# Redesigning a minibinder for alkaline shock protein 23

The target was alkaline shock protein 23 from Bacillales.

Target sequence: MAEETNQGSIRIADDVVAVIAGLAAGKTHGIASMSGGMAEGFAKRVSGKNITKGVQVEVGNLEAAIDLRVIVDYGQPIHKVCRELQQNVKEAVETMTGLHVVEVNVKVDGVHIKETAVQAGNGELR

Starting binder: SELVEEFKELLRRFKEKVRREGRDDPDLIELMRAAESLLRYIEAGGPVPEQLIRLFKEFMREFLNQ

The predicted pose of the binder on its target:
Amino acid sequence: MAEETNQGSIRIADDVVAVIAGLAAGKTHGIASMSGGMAEGFAKRVSGKNITKGVQVEVGNLEAAIDLRVIVDYGQPIHKVCRELQQNVKEAVETMTGLHVVEVNVKVDGVHIKETAVQAGNGELR
Amino acid sequence: SELVEEFKELLRRFKEKVRREGRDDPDLIELMRAAESLLRYIEAGGPVPEQLIRLFKEFMREFLNQ
């Protein structure tokens, strides 16, 4: 009895899917950085480079659900950026893993103003 | 396959480099954990597209060549 496990117990790990999603999100035009997420003991490193920062995934046998928290570049049309983000992440994960992505949820945690565009006075940050 | 064999070799060297150089980089640790999970998925017979393996190889090679 060797191949029963083909269908019942083999699934790709959440952290693999999270890496794929994080990379696709980071390459999306208009995304400044990833934001979030675990605030407890992880909060200090959220500002550093973290491949899966701002990415949460739930992976089932054949499906995945992805939650993203992002910082969008200032001046970008946020609704368009978020749609492209959803599409890019879904396509990357489905193409690379074969999973069906049932949803990609996006939470915009803020906007980023480039270093050269100092936040002096014009920053109406939330 | 050749791609998987190369992946396994890179992962082994990647893990050794991280440990020997004493780097406490969360990104390296997350990449290492994800690459190990991918390998276990492959070894369990999971269908794996070559692009995914190539992606992880590229990242590990970046750090090996530093």

All structures and binding effects here are computed estimates, and only experiments could confirm them.

Step 1. The binder bearing D27E and E30H was predicted to stick to the target less well than the starting design, which remained the reference, the best design so far. In the binder's second helix, Asp27 had hydrogen-bonded to the backbone of target loop residues Asn50 and Ile51, and Glu30 to Asn50. The variant could not be placed reliably. A longer acid or a ring may have upset those bonds, but the two effects could not be separated.

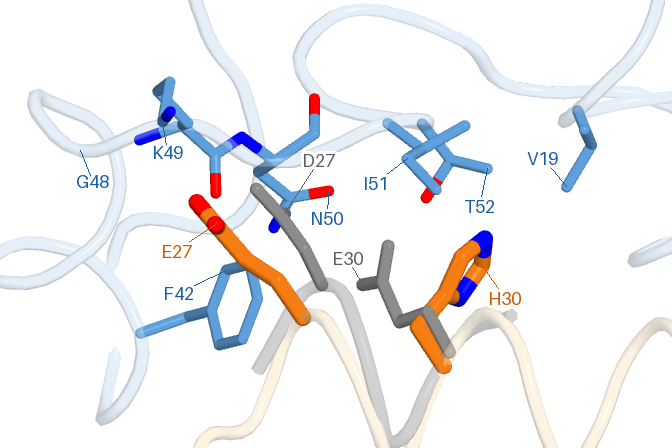
D27E and E30H overlaid on the earlier pose near target Asn50 and Ile51, with old side chains gray, new ones orange and target residues blue. The close-ups each come from a single predicted structure, whose polar contacts are dashed; some don't hold up in repeat predictions, and the text doesn't count them.

Step 2. The Q51H variant was expected to bind less tightly than the reference. Gln51, in the binder's third helix, had only grazed target Thr95 and Met96, and with histidine the binding position became uncertain. Such light contact did little to explain the loss.

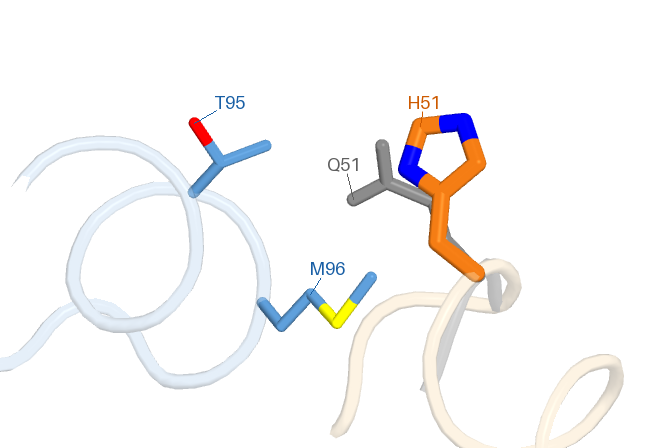
Q51H overlaid on the earlier pose beside target Thr95 and Met96.

Step 3. With D25F and P49Y, both in binder loops, the predicted grip was tighter than before, and both were carried forward. Position 25 made no lasting contact either way. Pro49 had rested on target Met96, whereas the larger Tyr49 spread across Thr95, Met96 and Gly98. The binder shifted: its Glu30 lost the hydrogen bond to target Asn50, while its Gln51 bonded to the backbone of Thr95 and leaned on Met96. Tyrosine's broad ring was a plausible source of the gain, though neither replacement was tested alone.

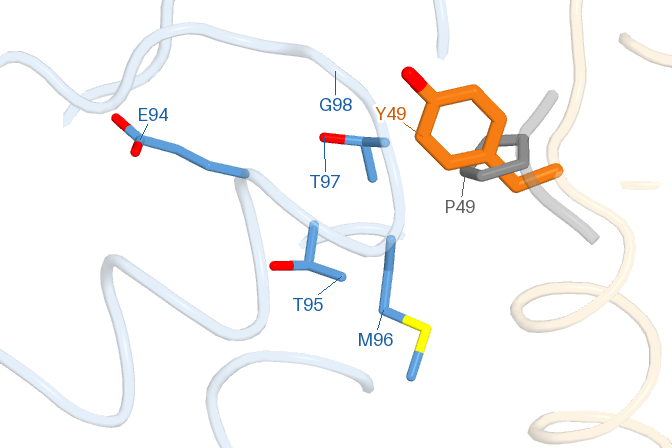
P49Y beside target Thr95, Met96 and Gly98.

Step 4. The binder bearing A44I was predicted to stick far less well than the reference. Ala44, in the second helix, had sat against target Ile10, and the variant had no dependable placement. Although isoleucine is also hydrophobic, its branched side chain probably needed more room than this spot offered.

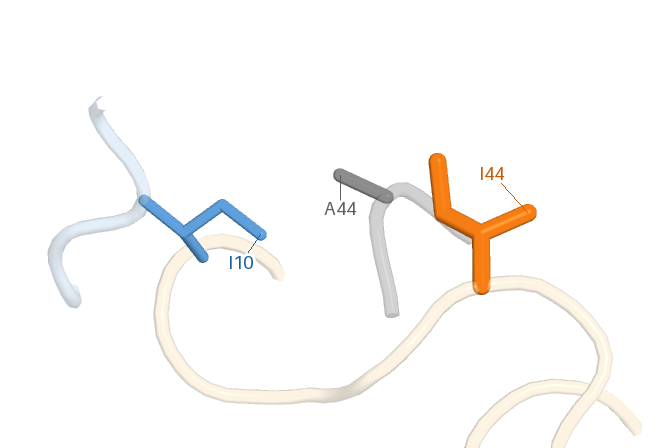
A44I overlaid on the earlier pose next to target Ile10.

Step 5. The A34V variant was expected to bind much less tightly than the reference. Binder Ala34 had lain against Asp15 on a target helix, and with valine no convincing complex emerged. Even this modest enlargement may have crowded the aspartate, and valine also suits a helix less well than alanine does.

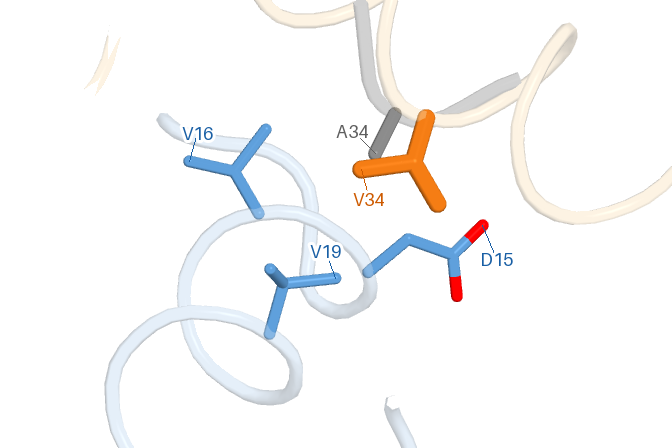
A34V near target Asp15, Val16 and Val19.

Step 6. The F56L variant's modelled grip was far looser than before. From the binder's third helix, Phe56 had covered target Val16 and Val19, but the leucine version found no reliable position. Leucine kept the oily character, so the ring's size and flat shape seemed to matter.

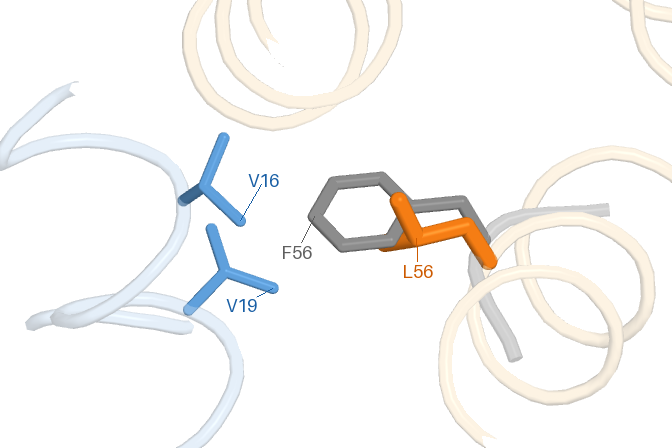
F56L facing target Val16 and Val19.

Step 7. The binder bearing F25K and D27S was predicted to stick less well than the reference. Position 25 again had no steady partner on the target. Binder Asp27 had nestled against target Lys49 and Asn50 and hydrogen-bonded to the latter's backbone, while Ser27 made only a backbone-to-backbone bond with Lys49. Binder Leu38 also left target Val16, and binder Gln51 let go of Thr95 and Met96. The shorter serine may have held the loop less well, but F25K could have contributed too.

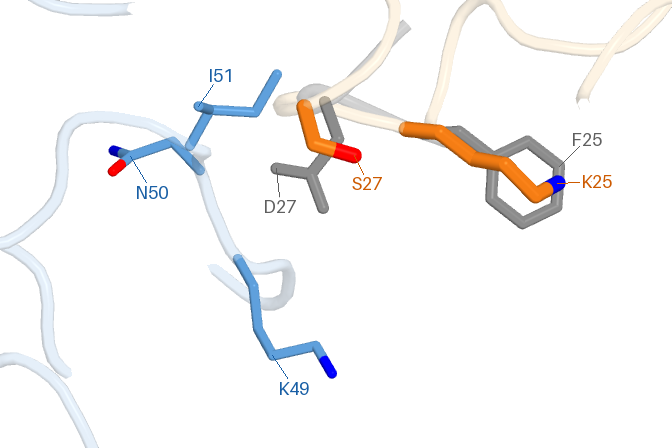
D27S and F25K, with the old binder overlaid on the new pose, near target Lys49, Asn50 and Ile51.

Step 8. The L38V variant was expected to bind far less tightly than the reference. Leu38, in the second helix, had reached target Val16, and shortening it left the binder's placement in doubt. Valine likely fell short of that hydrophobic partner, and its branching close to the backbone may have weakened the helix.

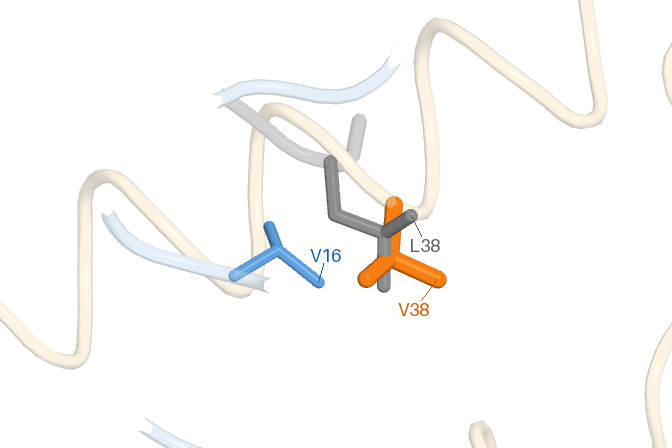
L38V opposite target Val16.

Step 9. The A34Y variant's computed grip was much looser than before. Replacing the binder's small contact with target Asp15 by a large ring gave no trustworthy complex. Together with the valine result, this suggested that the helices approached too closely here to admit a bulkier side chain.

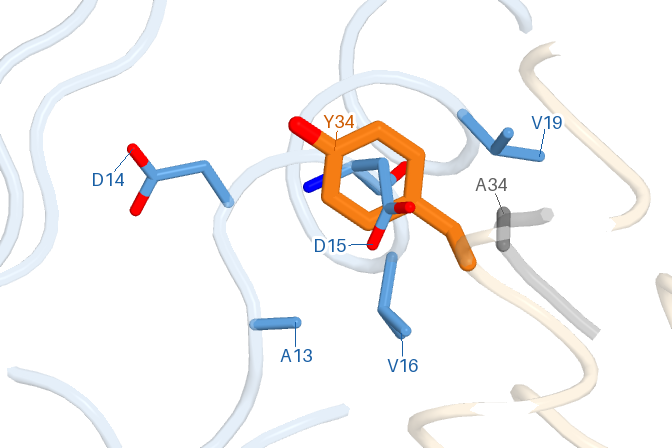
A34Y overlaid on the earlier pose near target Asp15, Val16 and Val19.

Step 10. The binder bearing E30Q and F63M was predicted to stick less well than the reference. Binder Glu30 had hydrogen-bonded to target Thr52, whereas the neutral Gln30 bonded to and lay against Asn50. In the third helix, Phe63 had just brushed target Lys49, and Met63 made no lasting contact. Binder Leu55 gained target Met96, but Asp27 lost its bond to the Asn50 backbone, Leu38 left Val16 and Tyr49 left Thr95. These losses may have outweighed the gains, though neither replacement could be singled out.

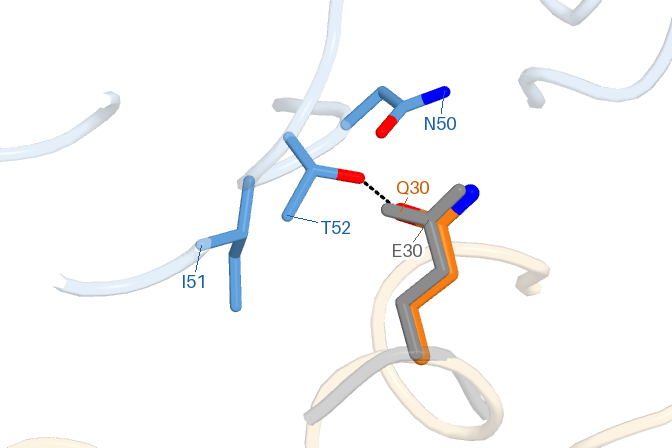
E30Q beside target Asn50, Ile51 and Thr52.

Step 11. The F56V variant was expected to bind much less tightly than the reference. Where the binder's ring had spanned target Val16 and Val19, valine yielded no credible arrangement. Smaller still than leucine, it probably left that hydrophobic patch poorly covered.

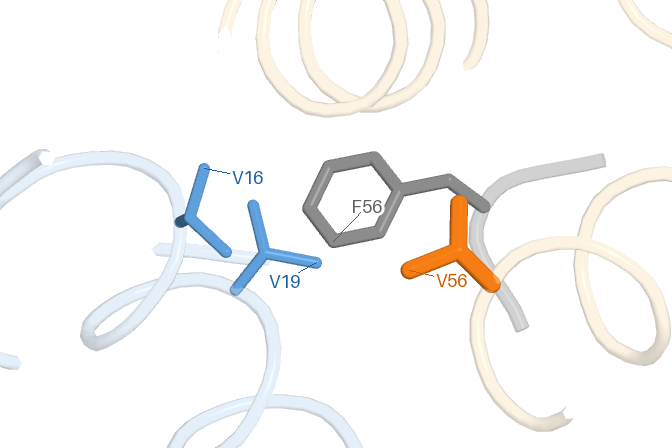
F56V facing target Val16 and Val19.

Step 12. The F56K variant's predicted grip was far looser than before, and again the binder could not be positioned with confidence. Lysine offered a flexible chain and a charge to target Val16 and Val19, which cannot compensate for a buried charge. The common thread at binder position 56 appeared to be the missing aromatic ring.

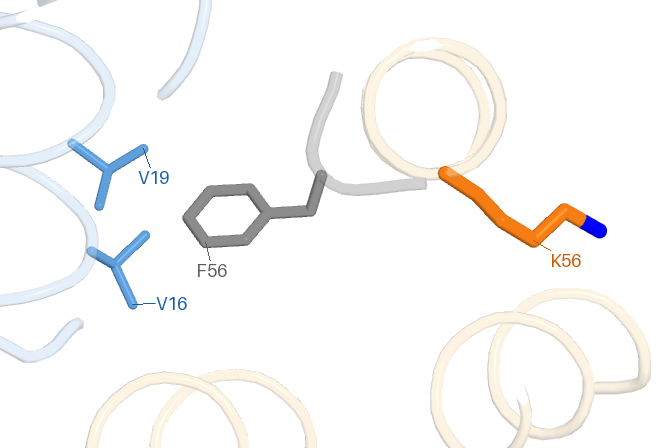
F56K overlaid on the earlier pose by target Val16 and Val19.

Step 13. The binder bearing Q51K was predicted to stick better than the reference and took its place. Binder Gln51 had hydrogen-bonded to the backbone of target Thr95 and touched Met96. Lys51 gave up the bond and lay against both residues. Its long hydrocarbon stem may have suited this surface while leaving the charged tip in water. Histidine, tried on the starting design, lacked such a stem.

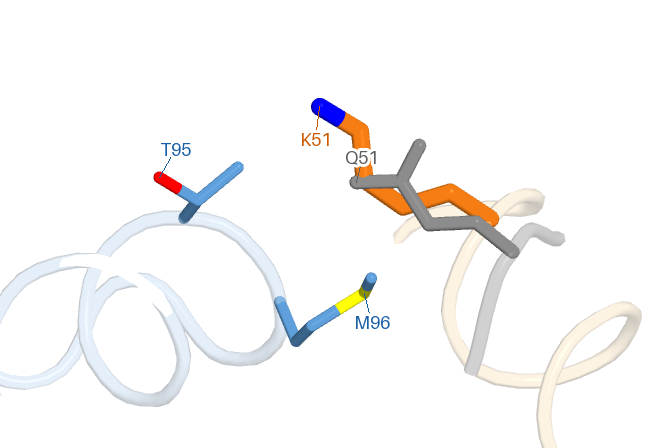
Q51K beside target Thr95 and Met96.

Step 14. The L55F variant was expected to bind less tightly than the reference. Leu55, in the third helix, had rested on target Met96, and Phe55 reached Ile20 and Leu23 as well. Binder Ala34 gained target Val19 and Leu52 gained Met96, but Lys51 lost Thr95 and Phe59 lost Val19. The ring seemingly won its extra contact by disturbing its neighbours.

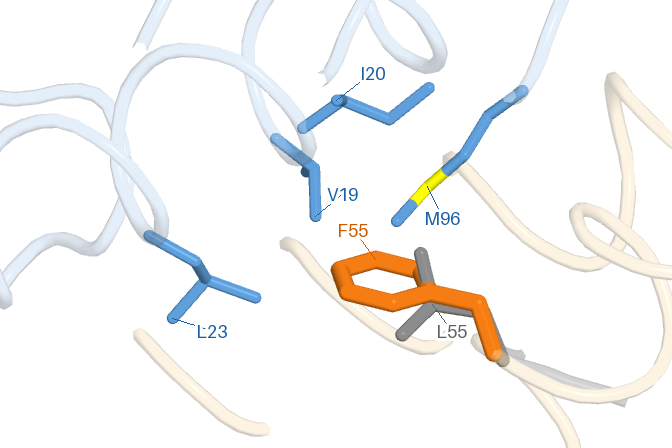
L55F among target Ile20, Leu23 and Met96.

Step 15. The F59L variant's predicted grip was far tighter than before, making it the new reference. Phe59, also in the third helix, had touched target Val19 and Leu23, while Leu59 kept only Leu23. Binder Asp27 also stopped resting on target Asn50. The contacts alone did not explain the gain, although a smaller side chain may have let the helix settle more comfortably.

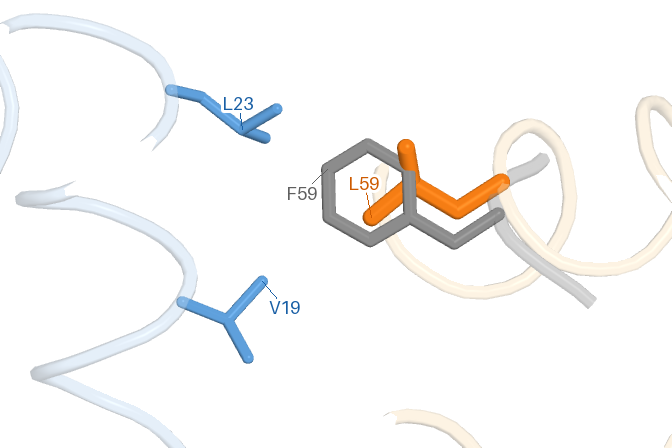
F59L near target Val19 and Leu23.

Step 16. The binder bearing V48A and L55F was predicted to stick about as well as the reference, which was retained. Binder loop position 48 had no steady contact before or after. Leu55 now rested on target Leu23, and Phe55 added Ile20 and Met96. Binder Glu30 gained a hydrogen bond to target Asn50 and Leu52 gained Met96, but Leu38 left Val16 and Tyr49 left Thr95 and Met96. Again the ring came with a trade in contacts. The milder outcome than in step 14 could have reflected V48A, the smaller Leu59, or both.

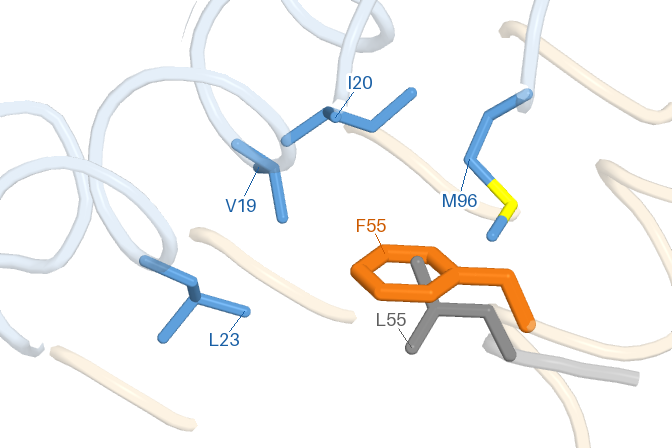
L55F beside target Val19, Ile20, Leu23 and Met96.

The best design overall came from step 15 and carried D25F, P49Y, Q51K and F59L. It was predicted to bind far better than the starting design, with a confidently modelled interface.

Final binder: SELVEEFKELLRRFKEKVRREGRDFPDLIELMRAAESLLRYIEAGGPVYEKLIRLFKELMREFLNQ

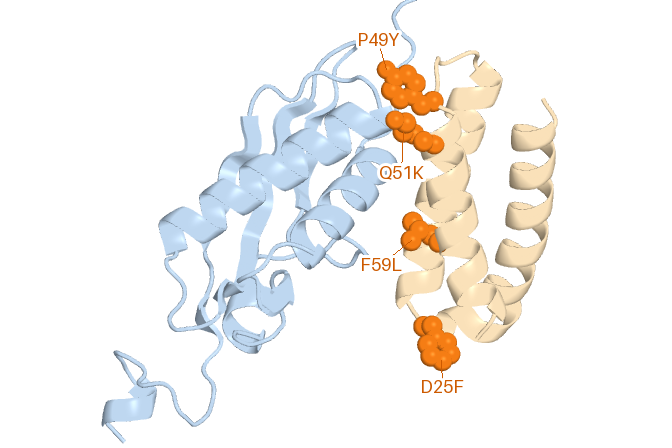
The final complex, with the target pale blue, the binder pale orange and side chains that differ from the start shown as orange spheres.

Against this target, the predictions favored well-fitted hydrophobic coverage of the helix bearing Val16, Val19, Ile20 and Leu23. The binder supplied an aromatic Phe56 over the two valines, Leu38 on Val16, Leu52 on Ile20, and Leu55 and Leu59 on Leu23. Smaller or charged side chains at 56 and valine at 38 were strongly disfavored. Extra bulk was no general remedy, since leucine beat phenylalanine at 59 and a ring at 55 brought no gain.

The predictions also favored keeping binder positions 34 and 44 as small as alanine, against target Asp15 and Ile10. Nearby, binder Ser37 hydrogen-bonded to Asp15 and Tyr41 covered target Ile10 through Ile12, though neither was varied.

At the target's Thr95 to Gly98 stretch, the favored design used a broad tyrosine at binder position 49, introduced alongside Phe25, and a long lysine at 51, where histidine had fared poorly. At the loop around target Ile51, it kept binder Asp27 for close contact and Glu30 for a hydrogen bond to the backbone. Every variant that altered either acid was predicted to bind less well, though always with a second replacement present.